Student: The target is a bacterial DNA cytosine methyltransferase: MQDANYKMMKTNKQLIGIDLFAGAGGLSLGAEMAGISMRYAVEADAYAAASYKRNFKNATVFCEDIRKLSADKLNTQPVFIIMGGPPCQGFSLSNTKTRDMSNPNNRMFEEFLRFVDKIAPTWFVFENVYG

The starting design is an 86-residue minibinder: MTKKEHLELMEKLIDGILKSFGGLDEDEKEKMSSILNESFKKDDLSKKERRKKVIKKFIEDVKEFSESDDFGDTPYIFVYPPENID

Predicted structure:
């Protein structure tokens, strides 16, 4: 009589999310509303990281520079989704025709890809919040 | 998860992410549904090859978007599907 509940609970509990440029948690809020459980967040700004931790009490927040964080620390179970909306400069359309991936402003995009490639999530979502 | 379950969850996620910008109107929802359905088209690639294809597409989409003037004051969301969905 419990077999159907066991299967459904197991399936639902495997929708794990990671937020790589978490901020105060805008992306993570959308994910939780959709039924995704945020497990890890990365945010270098201490005030934003504290806000995220206060709002997402079940997540482990890495308050550090993502460039110094090993993707292996976040690869502890199957990951359903990796999300990221890095700050402004790498993908703004406002001021250049000559942008390329070697530009220092694109470094956060490269870090996002490093985590996606290493962790191999079911989905990944990239948001550019400055436009 | 079935294809339908994936689509429903991802539509809810994207709508939720965009809630601070008024969410998605009906035209935007239709466009999003079309994009998500395209992501479930199968091919003969291995998981690793499909992941490389998806990452390459992502890089191309970001470059193309960075060179356009569309929606300069609106967030841009790039969504990429699983390596294989049956």
């Amino acid at each position: 009589m419990q077999d159907a509940n066991y299967k459904m609970m197991k399936t639902n509990k495997q929708l794990i999310g990671i937020d790589l440029f978490a901020g105060a948690g805008g992306l993570s809020l959308g994910a939780e509303m959709a039924g995704i459980s945020m497990r890890y967040a990365v945010e270098a700004d201490a005030y934003a990281a504290a806000s995220y931790k206060r709002n997402f009490k079940n997540a482990t927040v890495f308050c550090e520079d993502i460039r110094k964080l090993s993707a292996d620390k976040l690869n502890t179970q199957p990951v359903f989704i990796i999300m990221g909306g890095p700050p402004c400069q790498g993908f703004s359309l406002s001021n250049t025709k000559t942008r390329d991936m070697s530009n220092p402003n694109n470094r956060m995009f490269e870090e996002f890809l490093r985590f996606v490639d290493k962790i191999a999530p079911t989905w990944f979502v990239f948001e550019n919040v400055y436009g | 998860m079935t294809k339908k379950e994936h689509l429903e969850l991802m539509e809810k996620l994207i709508d939720g992410i965009l809630k601070s910008f008024g969410g998605l109107d009906e035209d935007e929802k239709e466009k999003m549904s079309s994009i998500l359905n395209e992501s479930f088209k199968k091919d003969d690639l291995s998981k690793k090859e499909r992941r490389k294809k998806v990452i390459k597409k992502f890089i191309e989409d970001v470059k193309e978007f960075s060179e356009s003037d569309d929606f300069g004051d609106t967030p841009y969301i790039f969504v990429y599907p699983p390596e294989n969905i049956d």

Where do they meet?

Tutor: Binder helix 1 lies against target Leu27, Ala34 and Phe80, helix 2 reaches target Trp123, and helix 3 covers target Phe109 and Leu113. A binder strand pairs with the target backbone from Phe124 to Asn128. All structures and binding effects here, however plausible, are computed rather than measured.

Student: What happens with Phe58Tyr and Val62Gly in helix 3?

Tutor: Phe58 nestles among target Phe109, Phe112, Leu113, Phe124 and Phe126, while Val62 touches target Phe91 and Phe109. The step is predicted to be very harmful. No reliable pose emerges, but burying a hydroxyl and placing flexible glycine in a helix could both be costly.

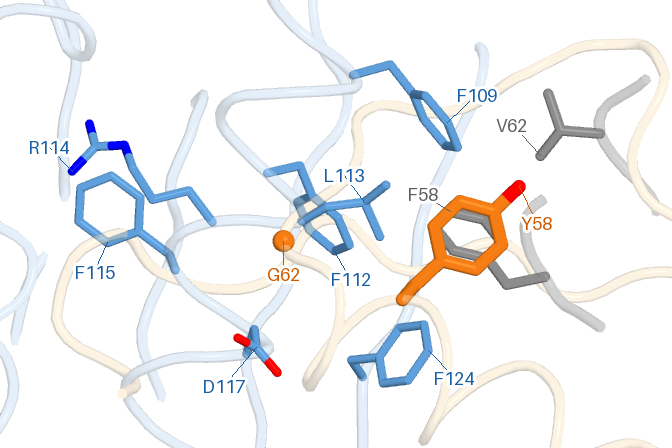
Phe58Tyr and Val62Gly overlaid on the earlier pose, with old side chains gray, new ones orange and target residues, including Phe109 and Phe124, blue. These views use one predicted model apiece and draw its polar contacts as dashes; the discussion ignores those that don't recur across predictions.

Student: And Met1Trp with Leu9Ala?

Tutor: Terminal Met1 touches target Leu15 and Phe80, and Leu9 in helix 1 meets target Ile36 and Phe80. This pair is predicted to be harmful. Its placement is uncertain, though tryptophan may be too bulky or alanine too short.

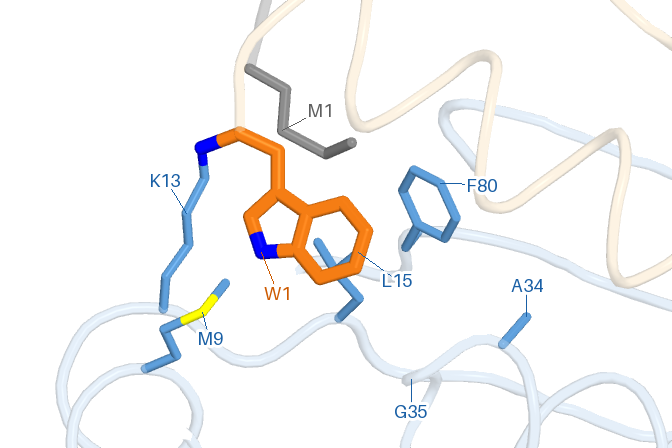
Met1Trp near target Leu15 and Phe80.

Student: What about Val62Ser and Ser66Glu?

Tutor: Val62 rests on target Phe91 and Phe109, and Ser66, a turn along, grazes target Leu93. The change is predicted to be harmless, without gain. Ser62 only brushes target Phe109 and binder Phe58 loses target Phe112, but Glu66 reaches target Arg99 and Met101, perhaps compensating.

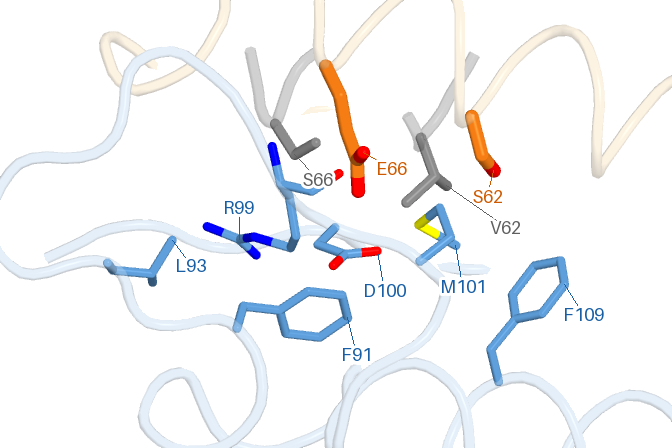
Val62Ser and Ser66Glu with target Arg99, Met101 and Phe109.

Student: How do Lys63Glu and Pro82Leu fare?

Tutor: Lys63 in helix 3 has no lasting partner, and Pro82, just past the strand, touches target Thr122. Together the substitutions are predicted to be very helpful, and both enter the working design. Glu63 forms a salt bridge with target Arg99. Leu82 contacts target Ala120, Pro121 and Phe124 and makes a backbone hydrogen bond to target Thr122, which binder Glu83 now touches too. Unlike proline, leucine has a backbone NH, which may extend the strand pairing, but either substitution could supply the gain.

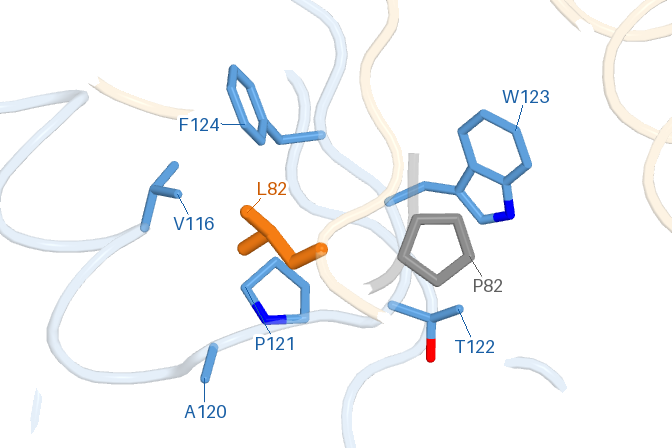
Pro82Leu beside target Ala120, Pro121, Thr122 and Phe124.

Student: What follows from Tyr76Gln and Pro81Gln in the strand?

Tutor: Tyr76 pairs with the backbone of target Asn128, and Pro81 leans on target Trp123. The effect is predicted to be harmful. Both contacts survive, but binder Met1, His6 and Arg51 lose interactions elsewhere. The local contacts offer no explanation.

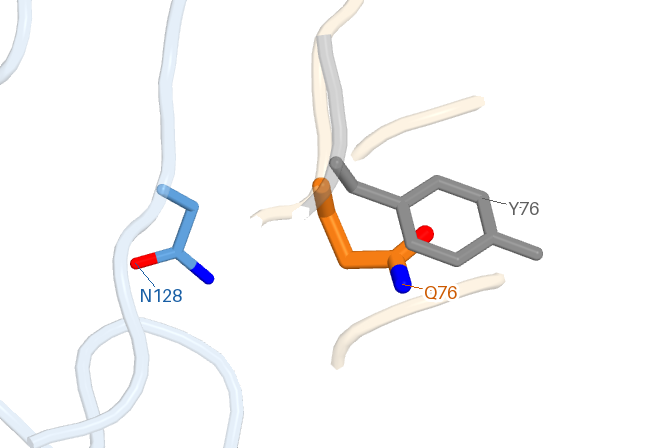
Tyr76Gln beside target Asn128.

Student: And Val62Met with Phe78Ile?

Tutor: Val62 touches target Phe91 and Phe109, while strand residue Phe78 both packs against and hydrogen-bonds to target Phe126. This step is predicted to be harmful. Ile78 keeps only the backbone bond, Met62 meets target Phe109 and Phe126, and binder Phe65 leaves target Asn128. The longer methionine may crowd this aromatic patch.

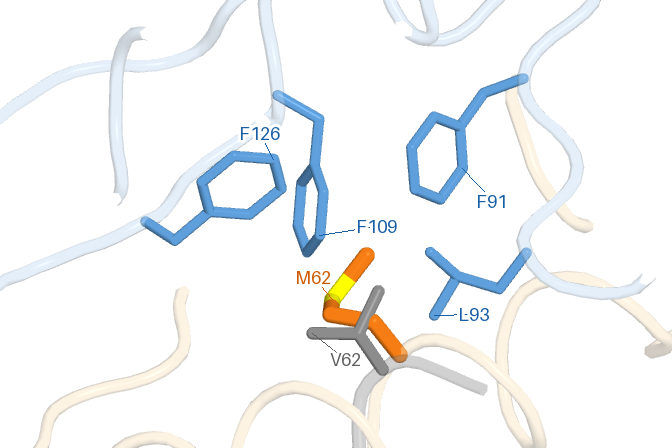
Val62Met among target Phe91, Phe109 and Phe126.

Student: What do Tyr76Met and Val79Ile do?

Tutor: Tyr76 pairs with target Asn128, and Val79, along the strand, touches target Trp123 and Val125. These substitutions are predicted to be harmless but no better. Both retain those partners, probably because backbone pairing can accept different side chains and isoleucine resembles valine.

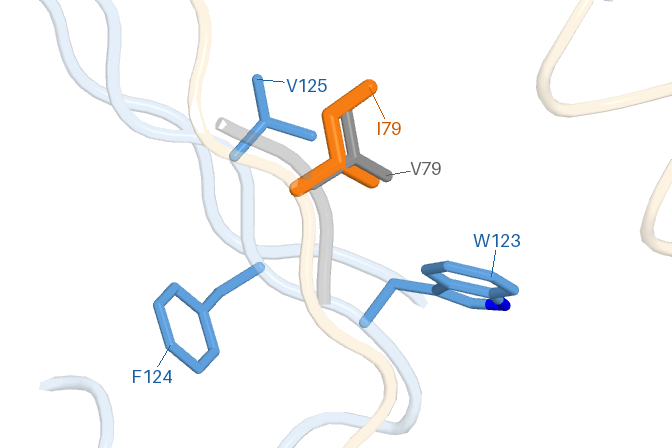
Val79Ile with target Trp123 and Val125.

Student: Suppose Tyr76Gln comes with Leu82Ile?

Tutor: Tyr76 has its bond to target Asn128, and Leu82 sits against target Ala120, Pro121 and Phe124, bonded to Thr122. The combination is predicted to be harmful. The backbone bonds persist, but Ile82 loses target Ala120. Both steps containing Gln76 suffer, so it may contribute, though it never appears alone.

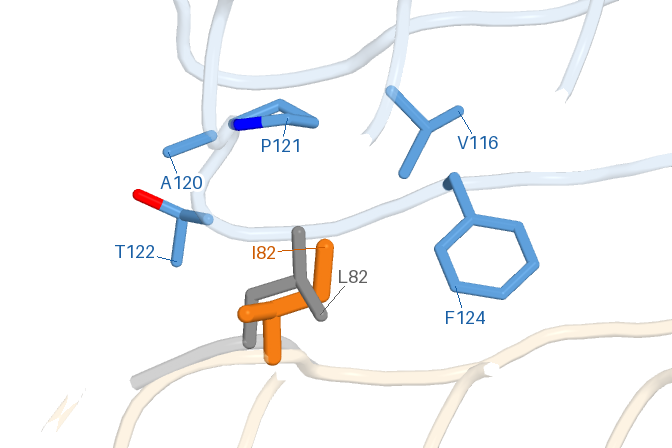
Leu82Ile near target Ala120, Pro121 and Phe124.

Student: How about Phe71Ala and Phe78Arg?

Tutor: Loop residue Phe71 touches target Phe91, and Phe78 lies on target Phe126. Replacing both is predicted to be harmless, leaving things about level. Those ring contacts vanish, while Arg78 keeps the backbone bond and helix 1 gains contacts. Neither ring seems essential.

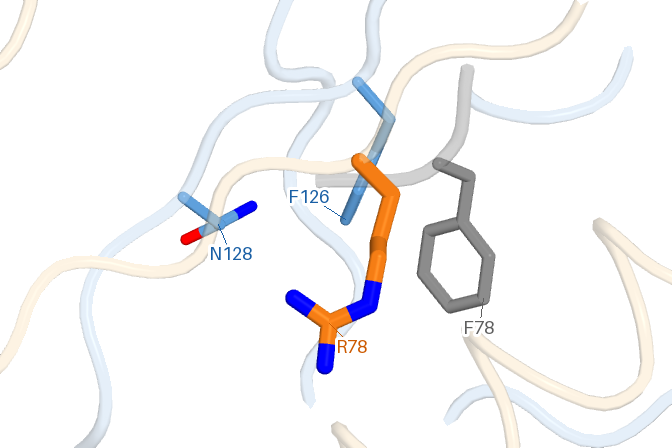
Phe78Arg with target Phe126 and Asn128.

Student: And Phe40Leu with Phe71Tyr?

Tutor: Phe40 in helix 2 meets target Trp123, and Phe71 meets target Phe91. This pair is predicted to be helpful and joins the working design. Leu40 stays on target Trp123, Tyr71 has no stable partner, and binder Met10 gains target Ile81. Smaller leucine might let the helices settle, but the contacts leave the cause unclear.

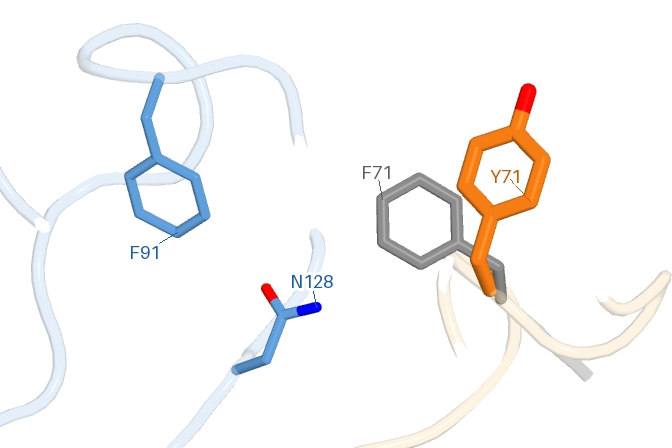
Phe71Tyr with target Phe91 and Asn128.

Student: What comes of Ile77Leu and Leu82Tyr?

Tutor: Strand residue Ile77 skims target Val125, Phe126 and Glu127, while Leu82 occupies the patch around target Pro121. The step is predicted to be harmless, with no advantage. Leu77 rests against target Glu127, and Tyr82 keeps leucine's partners and adds target Val116. There seems to be room for a ring, but no need for one.

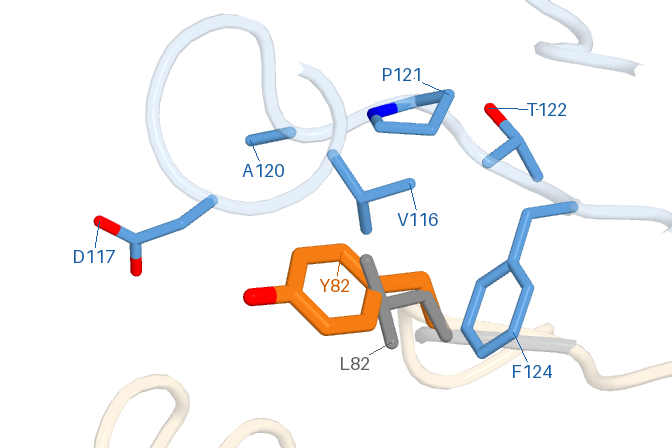
Leu82Tyr among target Val116, Ala120, Pro121 and Phe124.

Student: What about Gly16Ala and Ser66Glu?

Tutor: Gly16 in helix 1 just reaches target Gly30, and Ser66 now lies against target Leu93. The result is predicted to be neutral. Ala16 contacts target Gly30 and Met33, and Glu66 adds a salt bridge to target Arg99. The cost of shedding water may offset that attraction.

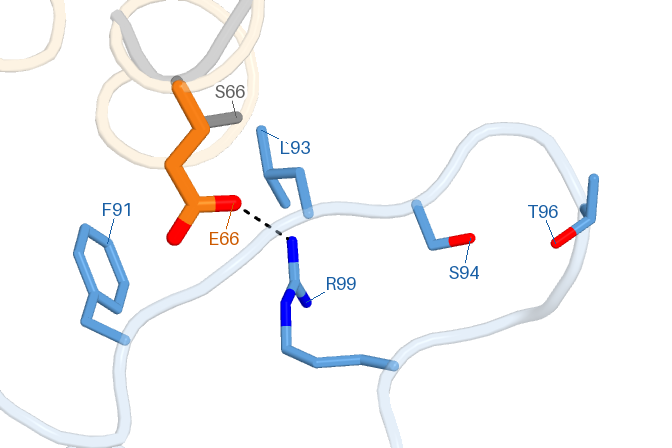
Ser66Glu near target Leu93 and Arg99.

Student: And Leu13Gln with Pro81Asp?

Tutor: Leu13 in helix 1 covers target Gly30 and Ala31, and Pro81 touches target Trp123. These changes are predicted to be very harmful. There is no trustworthy pose to inspect, but polar groups probably suit these nonpolar surfaces poorly.

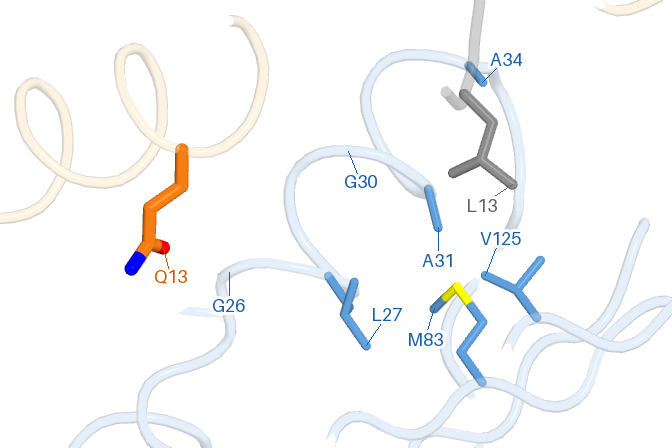
Leu13Gln overlaid on the earlier pose, near target Gly30 and Ala31.

Student: How does Phe58Tyr do with Glu63Gly?

Tutor: Phe58 fills the target's aromatic pocket, and Glu63 now rests on target Thr96. This combination is predicted to be very harmful. Tyr58 loses target Phe112, and Gly63 holds no contact. Both Tyr58 variants fare badly, suggesting the pocket disfavors a hydroxyl, though each also puts glycine into helix 3.

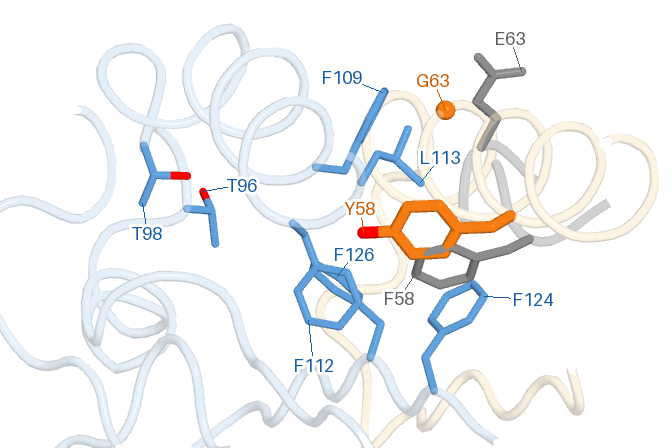
Phe58Tyr and Glu63Gly with target Thr96, Phe109 and Phe112.

Student: What happens with Met10Arg and Glu83Ser?

Tutor: Met10 in helix 1 contacts target Ile81 and Trp123, and loop residue Glu83 touches target Thr122. The pair is predicted to be very harmful. Arg10 loses target Ile81, Ser83 scarcely reaches target Thr122, and binder Met1, Leu9 and Leu13 each lose a partner, although other contacts form. A charge in this hydrophobic patch may shift helix 1.

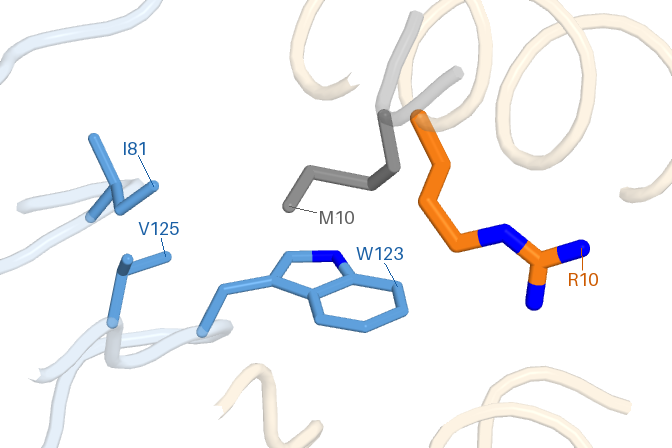
Met10Arg beside target Ile81 and Trp123.

Student: And Lys12Arg with Glu67Arg?

Tutor: Lys12 in helix 1 touches target Ala34, while Glu67 in helix 3 has no regular partner. The step is predicted to be harmless, without benefit. Arg12 hydrogen-bonds to the backbone of target Ala34, and Arg67 stays free. One change is conservative and the other off the interface, which likely explains it.

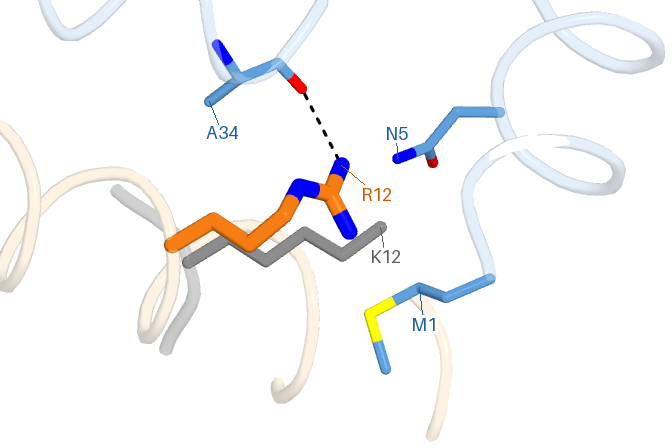
Lys12Arg near target Ala34.

Student: Which design is best overall?

Tutor: The working design with Phe40Leu, Lys63Glu, Phe71Tyr and Pro82Leu, predicted to be far better than the start: MTKKEHLELMEKLIDGILKSFGGLDEDEKEKMSSILNESLKKDDLSKKERRKKVIKKFIEDVEEFSESDDYGDTPYIFVYPLENID

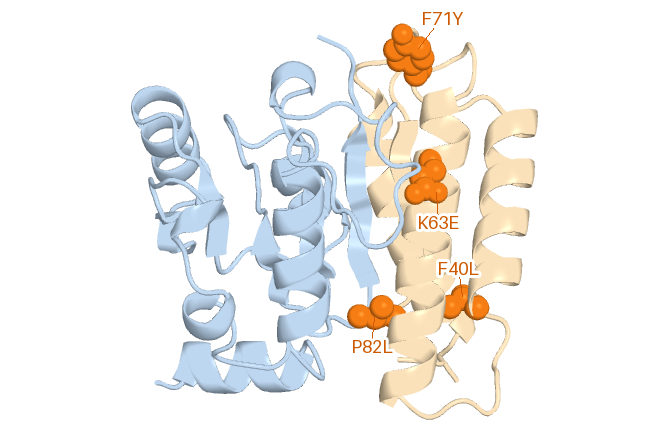
The final complex, with the target pale blue, the binder pale orange and substituted side chains as orange spheres.

Student: So what does this target want from a binder?

Tutor: The predictions favor a paired strand flanked by hydrophobic packing. Binder positions 76, 78, 80 and 82 supply backbone bonds, with leucine or tyrosine at 82 covering the patch around target Pro121. Binder Phe58 suits the aromatic pocket, while nonpolar Met10, Leu40, Val79 and Pro81 surround target Trp123. Binder Leu9 and Leu13 extend that hydrophobic face, and Glu63 fits near target Thr96 and Arg99.

Since the substitutions come in pairs, the warnings are tentative. The predictions disfavor polar or charged residues at binder positions 10, 13 and 81, tyrosine at 58, glutamine at 76 and glycine in helix 3. Extra contacts at the rim do not necessarily improve predicted binding.